# Side-chain changes in a nanobody against a HIT domain-containing protein

Target, a HIT domain-containing protein: MECIFCNIIKGKQESFKVWENRDFILLLVPQPINPGHVILITKKHVDYVFDLKDPLYNEMFRMAKKVSLILKRITKAKRIGLAIEGFGVRHVHIHLVPVNKGNELNPLRAKKILEDKLQKMQTKFFQEFQRLK

Starting nanobody (the binder), numbered sequentially along the chain: EVQLVESGGGVVQPGGSLRLSCAASGFHVILYNMSWVRQAPGKGPEWVSSINYILGIKMYADSVKGRFTISRDNSKNTLYLQMNSLRPEDTALYYCAKDDDDDGRYERSSQGTLVTVSS

Backbone model:
């Protein structure tokens, strides 16, 4: 069975992409923990985050910081939570989740969101990334 | 305690439809990749379909694409497989599986549900 993230990167699988560059792709999560929940994915297929080599490893965390600033601005969340686990898809990704109270970084809080709301969030990301160019 | 209970199997004519259910307890189906697997008489297990918990992406074996649909109902903690346009080669014992990557263990407590497609 092929990796779903690799298929998204190759354009074989639809997704809610909000940004990409040479090394990374950023996707909205359709069943977010909180509105604006995104995953930052390396385009290189590596199973485990700590098997990544520099400079890609360091660049991933630098990019996560940049994404968190955009996400905080878009959502007005008090903080952005970061989580790495990797068992759902064996391809390196970082969860970035808007949070306003303790213990909100909890997968059990995930709820499906209407597609129209996901598309509106996508548009906000596109506008923010255009502003930064 | 993790338990999976399948239901909805039976005997159906070619071209018919069945809906399988997999009721889960002891865990939340929304937090795991969930799969349907089937085993025909005298054959090994065959992966049929999966749903990814992170993105909700549904995946299918080539043999069932366009005929089968996986879904889940989080309020009932239940996984479904809608099977349309059934063929004799779909005859098998069907069971659901929780993808437990911790130590590579698959948790099963189920007997499955038998689907027989015959004239």
């Amino acid at each position: 069975m092929e990796c779903i993230f690799c298929n998204i990167i190759k354009g074989k699988q639809e997704s809610f992409k909000v940004w990409e560059n040479r090394d990374f792709i950023l996707l909205l999560v359709p069943q977010p923990i909180n509105p604006g929940h995104v995953i930052l994915i390396t385009k290189k297929h590596v199973d485990y985050v700590f098997d990544l080599k520099d400079p890609l490893y360091n660049e991933m965390f630098r990019m996560a910081k940049k994404v968190s600033l955009i996400l905080k601005r878009i959502t007005k969340a008090k903080r952005i939570g970061l989580a790495i686990e990797g068992f759902g898809v064996r391809h390196v990704h970082i969860h970035l989740v808007p949070v306003n109270k303790g213990n909100e970084l909890n997968p059990l809080r995930a709820k499906k969101i209407l597609e129209d709301k996901l598309q509106k969030m996508q548009t906000k990301f596109f506008q923010e990334f255009q502003r930064l160019k | 305690e993790v338990q999976l209970v399948e239901s909805g199997g039976g005997v159906v004519q070619p071209g018919g439809s069945l809906r399988l259910s997999c009721a889960a307890s002891g865990f939340h189906v929304i937090l795991y990749n969930m799969s349907w697997v089937r085993q025909a008489p005298g054959k090994g297990p065959e992966w049929v379909s999966s749903i990814n918990y992170i993105l909700g992406i549904k995946m299918y074996a080539d043999s069932v694409k366009g005929r089968f649909t996986i879904s889940r109902d989080n309020s009932k903690n239940t996984l479904y497989l809608q099977m349309n346009s059934l063929r004799p080669e779909d005859t098998a014992l069907y069971y659901c599986a929780k993808d437990d990557d911790d130590d590579g263990r698959y948790e099963r407590s189920s007997q499955g549900t038998l689907v027989t497609v015959s004239s």

All structures and outcomes here are computed predictions, and none has been tested experimentally.

## Gly56→Leu

With Gly56→Leu, predicted binding is much stronger than for the starting sequence. Glycine has no side chain and makes no steady target contact, whereas leucine packs against the target's Pro30, Gln31 and Lys112. Covering their nonpolar carbons probably explains the gain. Binder Asn52 also acquires a hydrogen bond to the backbone of target Gly88. This design becomes the parent sequence.

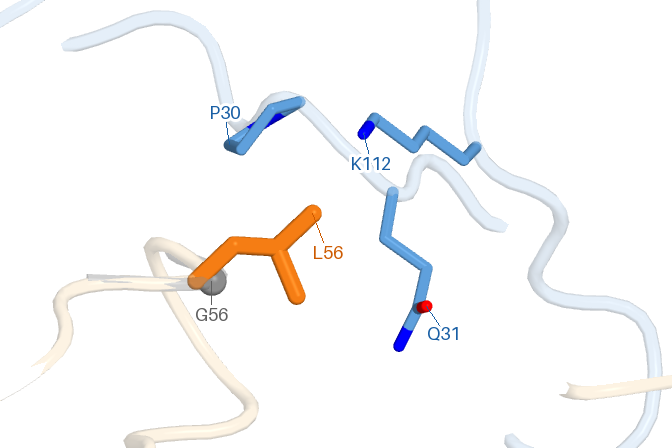
Gly56→Leu, with the old residue in gray, the new in orange, and target Pro30, Gln31 and Lys112 in blue. Only one of the repeated predictions is pictured each time, with dashes for its possible hydrogen bonds; only those that persist from model to model count as bonds in the text.

## Asn52→Ala

The Asn52→Ala design is predicted to bind more weakly than the parent sequence. Alanine still touches target Ile4, but lacks the amide that hydrogen-bonds to the target's Gly88 backbone. Binder Ile54 also leaves target Gly88 and Val89 for Val29 and His95, suggesting that the bond helps position this loop. Asn52 stays.

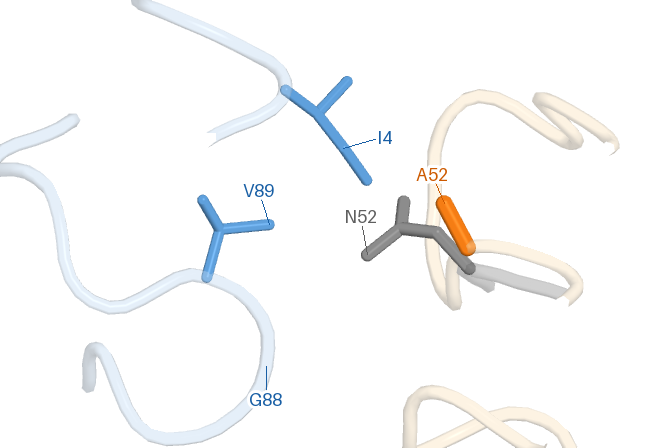
Asn52→Ala beside target Ile4, Gly88 and Val89.

## Asp103→Ser

Asp103→Ser ranks higher and joins the parent sequence. The mutation replaces a negative charge with a small, neutral hydroxyl group. Both side chains only graze target Arg90, so the contacts do not explain the improvement.

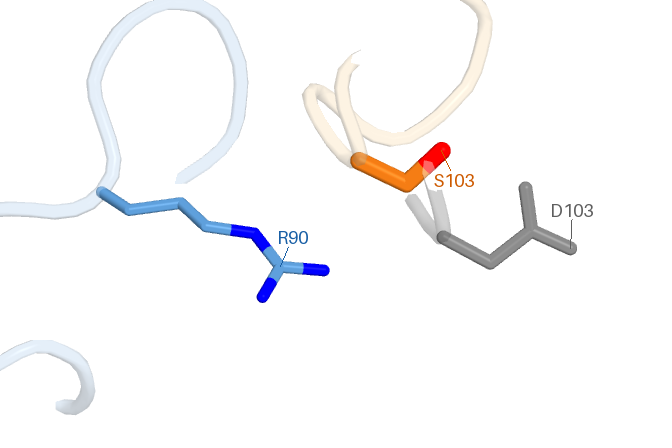
Asp103→Ser near target Arg90.

## Ile30→Met

Ile30→Met leaves predicted binding about the same. The binder's backbone at this position hydrogen-bonds to target Gln31 with either side chain. The longer methionine also reaches target Leu108, without evident benefit, and the parent sequence keeps isoleucine.

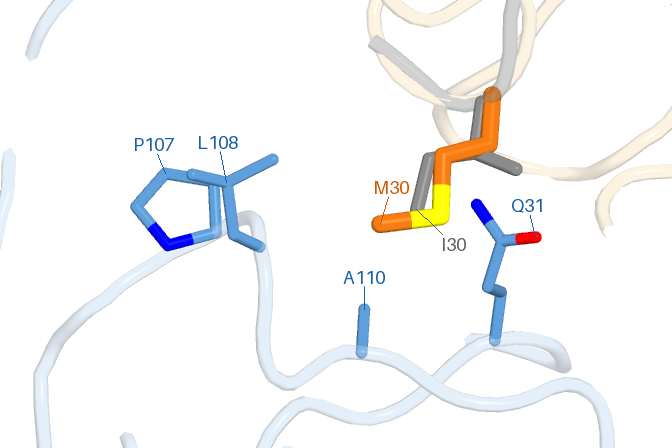
Ile30→Met with target Gln31, Pro107, Leu108 and Ala110.

## Leu56→Phe/Asp102→Ser

Predicted binding is much weaker with Leu56→Phe/Asp102→Ser. The rigid phenylalanine ring keeps target Gln31 but misses Pro30 and Lys112. Serine gives up aspartate's packing against target Gly88 and Arg90, only brushing the arginine. Either loss could matter, and neither mutation is kept.

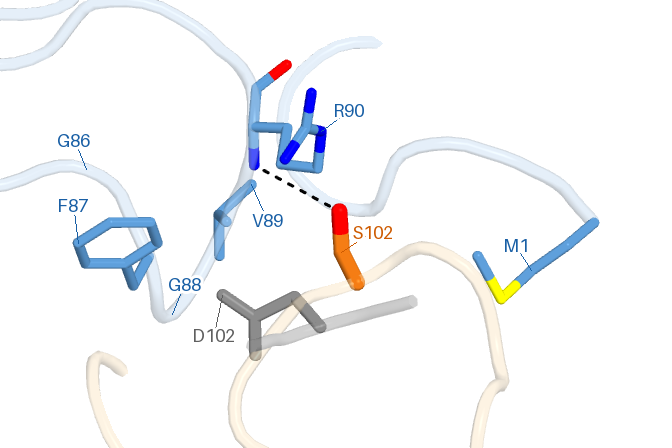
Asp102→Ser beside target Phe87, Gly88 and Arg90.

## His28→Asp/Asn52→Gln

His28→Asp/Asn52→Gln ranks far lower than the parent sequence and is dropped. Aspartate touches target Leu108 as histidine does, but places a charge against that nonpolar side chain. Glutamine retains target Ile4 and loses the hydrogen bond to Gly88, perhaps because its extra carbon misplaces the amide. The two effects cannot be separated here.

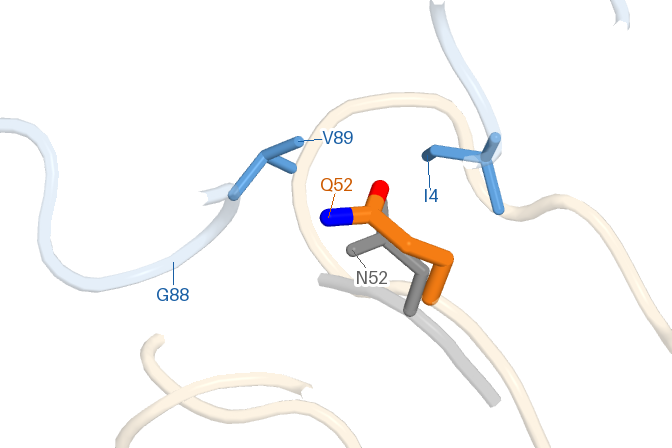
Asn52→Gln with target Ile4, Gly88 and Val89.

## Ile57→Gln

With Ile57→Gln, the binder is predicted to bind much more weakly. Glutamine keeps the contacts with target Ile4 and Gln13 and even adds a hydrogen bond to the latter. However, binder Met59 loses target Ile4, and the binder's backbone loses bonds to target Gln31 and Arg90. The new bond may not repay these losses or the cost of removing water from an amide. Ile57 remains.

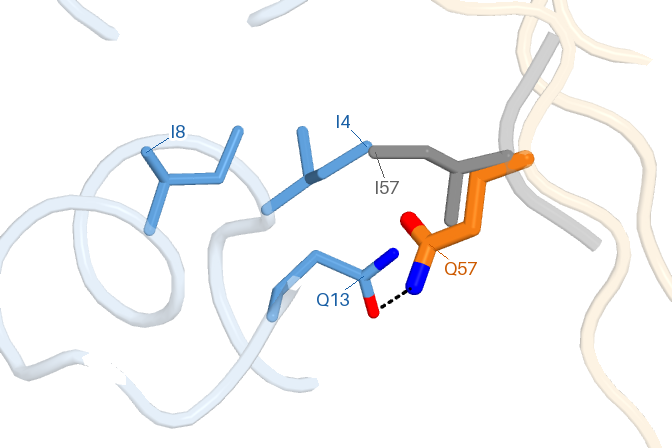
Ile57→Gln among target Ile4, Ile8 and Gln13.

## Asn33→His/Ile54→Arg

The Asn33→His/Ile54→Arg design ranks far lower. Histidine replaces asparagine's side-chain bond to target Gly88 with one between backbones, and touches target Met1 and Ile4. Arginine abandons isoleucine's place at target Gly88 and Val89 for Val29 and a backbone bond with Gln31. The whole binder shifts, possibly to accommodate the larger side chains, though neither alone can be blamed. Both are discarded.

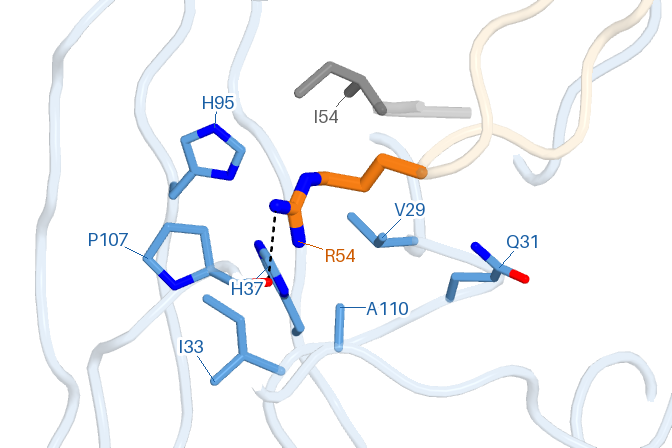
Ile54→Arg near target Val29, Gln31 and His95.

## Asn52→Tyr/Leu56→Met

Asn52→Tyr/Leu56→Met weakens predicted binding, so the parent sequence stands. Methionine preserves leucine's contacts with target Pro30, Gln31 and Lys112. Tyrosine touches target Ile4 but loses the Gly88 hydrogen bond, and binder Ile54 slips off target Gly88 and Val89. The resemblance to Asn52→Ala hints at position 52, although methionine is not tested alone.

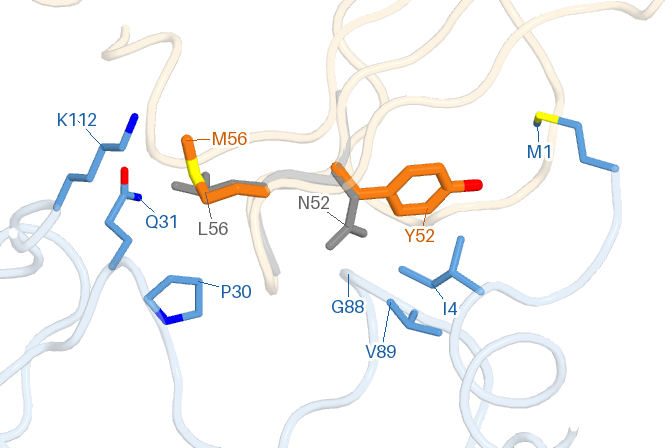
Asn52→Tyr/Leu56→Met with target Ile4, Pro30, Gln31, Gly88 and Lys112.

## Asp102→Arg

For Asp102→Arg, predicted binding is far weaker. Aspartate lies against target Gly88 and Arg90, whereas arginine leaves both and only skims target Glu2. Repulsion from the positive Arg90 is a plausible cause. The hydrogen bond from binder Asn52 to target Gly88 disappears too, and the mutation is not retained.

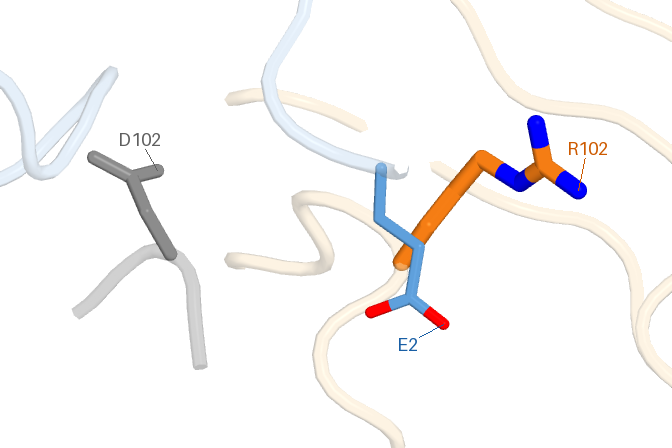
Asp102→Arg near target Glu2, with the old binder overlaid on the new pose.

## Ser50→Leu/Asp102→Gly

The Ser50→Leu/Asp102→Gly design is predicted to bind more tightly. Where serine hardly reaches target Met1, leucine packs against it, pairing nonpolar side chains. Glycine trades aspartate's contacts with target Gly88 and Arg90 for a hydrogen bond between its backbone and that of target Phe87, perhaps helped by its flexibility. Either mutation or both may be responsible, and both enter the parent sequence.

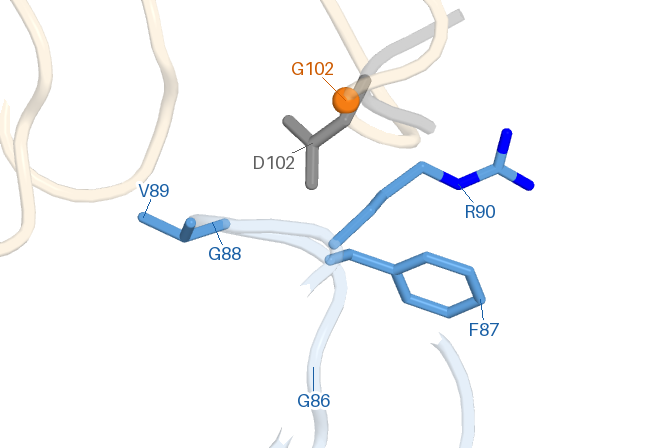
Asp102→Gly beside the target segment from Gly86 to Arg90.

## Tyr53→Phe/Ile57→Leu

Tyr53→Phe/Ile57→Leu ranks lower than the new parent sequence and is set aside. Phenylalanine still meets target Gly88, and leucine still meets target Ile4 and Gln13, although binder Ile54 loses target Val89. Removing a hydroxyl or moving a branch point may alter the loop's fit, but these similar contacts offer no clear explanation.

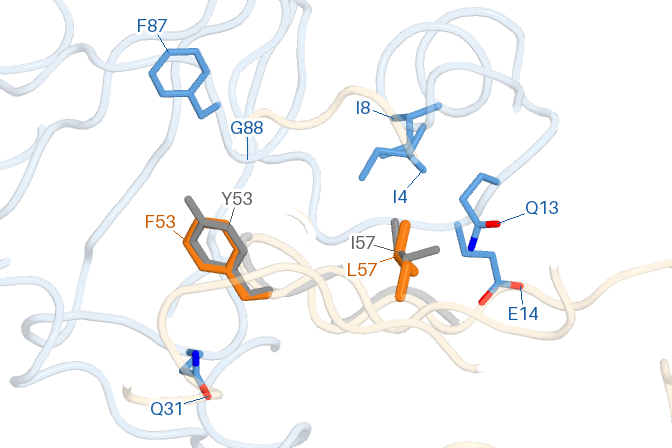
Tyr53→Phe/Ile57→Leu with target Ile4, Gln13 and Gly88.

## Met59→Leu

Predicted binding is essentially unchanged by Met59→Leu. The shorter leucine holds target Met1 but no longer reaches Ile4, a contact that therefore seems dispensable at this position. Methionine stays in the parent sequence.

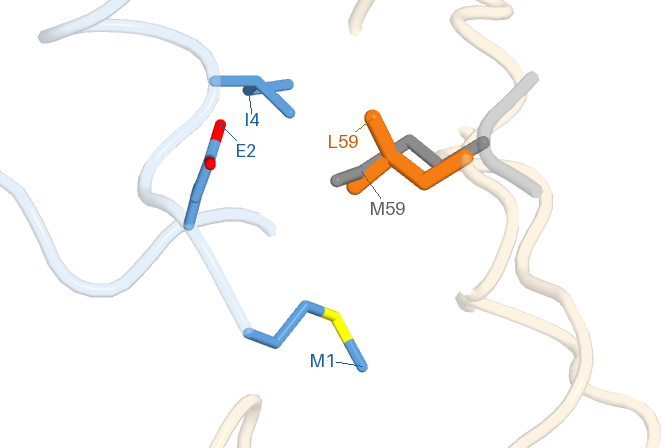
Met59→Leu beside target Met1, Glu2 and Ile4.

## Leu56→Ser/Ser103→Arg

Leu56→Ser/Ser103→Arg gives much weaker predicted binding. Serine at 56 offers a hydrogen bond to target Gln31 in place of leucine's packing across Pro30, Gln31 and Lys112. Arginine at 103 presses against target Arg90, which serine only grazes, bringing like charges together. Lost packing and repulsion may both contribute, and neither mutation is carried forward.

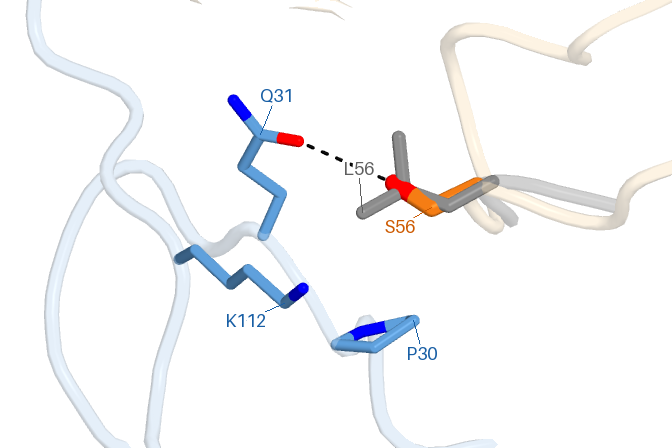
Leu56→Ser with target Pro30, Gln31 and Lys112.

## Leu55→Arg

Leu55→Arg ranks far lower, so leucine stays. It rests against Phe5 in a target helix and Leu27 in a target strand, a nonpolar surface that probably tolerates a charge poorly. The arginine design cannot be placed reliably on the target, leaving its contacts unknown.

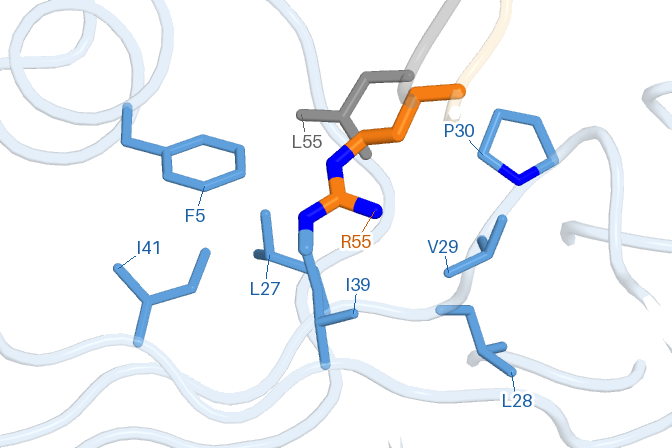
Leu55→Arg with target Phe5, Leu27 and Ile39.

## Ile30→His

The Ile30→His design ranks about level with the parent sequence. Histidine keeps the backbone hydrogen bond to target Gln31 and adds packing against that residue. As with methionine, an extra side-chain contact here brings no apparent advantage, and the mutation is not adopted.

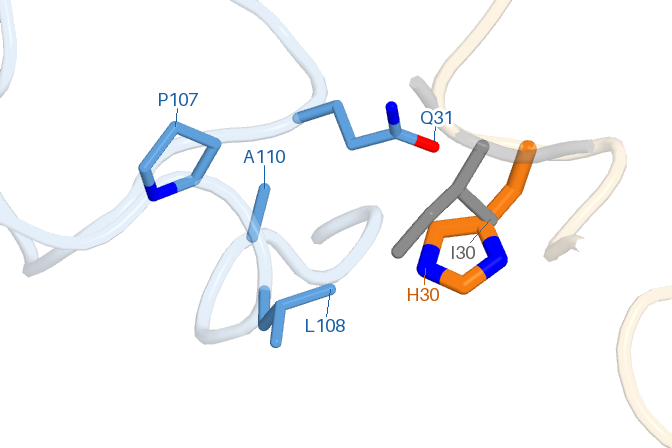
Ile30→His near target Gln31, Pro107, Leu108 and Ala110.

## Ile30→Val/Met59→Phe

With Ile30→Val/Met59→Phe, the design is predicted to bind more weakly. Valine preserves the backbone bond to target Gln31, and phenylalanine touches target Met1 and Ile4 just as methionine does, so the contacts leave the decline unexplained. The ring might fit less comfortably, but neither mutation is tested alone. The parent sequence is unchanged.

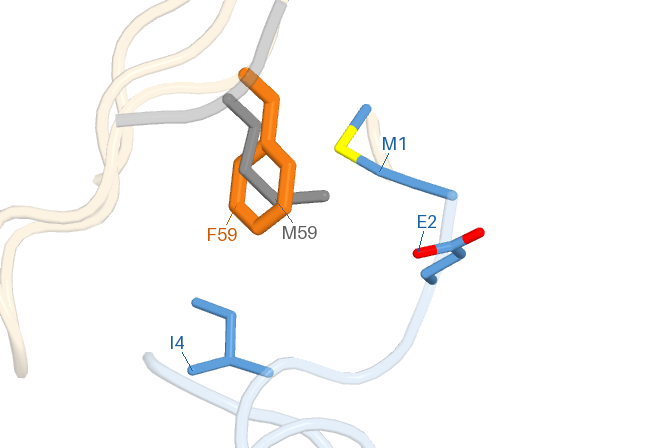
Met59→Phe beside target Met1, Glu2 and Ile4.

## Ser50→Leu/Gly56→Leu/Asp102→Gly/Asp103→Ser

The best design overall carries these four mutations and is predicted to bind much more tightly than the starting nanobody, with a confidently modelled interface.

Its sequence is: EVQLVESGGGVVQPGGSLRLSCAASGFHVILYNMSWVRQAPGKGPEWVSLINYILLIKMYADSVKGRFTISRDNSKNTLYLQMNSLRPEDTALYYCAKDDDGSGRYERSSQGTLVTVSS

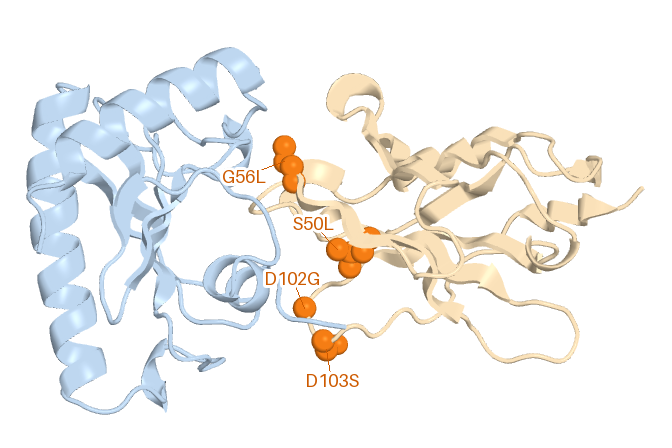
The final complex, with the target in pale blue, the binder in pale orange, and side chains that differ from the start as orange spheres.

## What this target wants from a binder

The predictions favor a run of aliphatic side chains at binder positions 54 to 57. Ile54 covers target Gly88 and Val89, Leu55 meets target Phe5 and Leu27, Leu56 spans target Pro30, Gln31 and Lys112, and Ile57 lies against target Ile4 and Gln13. Single mutations give the clearest support for the last three.

Beside this run, the predictions favor asparagine at binder position 52, since every replacement loses its hydrogen bond to the target's Gly88 backbone. They also favor small, uncharged residues at binder positions 102 and 103, near target Arg90, and a leucine at 50 against target Met1, although Leu50 and Gly102 are supported only as a pair. Binder position 30 bonds through its backbone and tolerates methionine or histidine, while position 59 accepts methionine or leucine.

The predictions argue against arginine near target Arg90, against charged or polar side chains in the aliphatic run, and against shrinking binder Leu56. An added hydrogen bond or contact does not guarantee a higher rank, so each is best weighed against what the rest of the interface loses.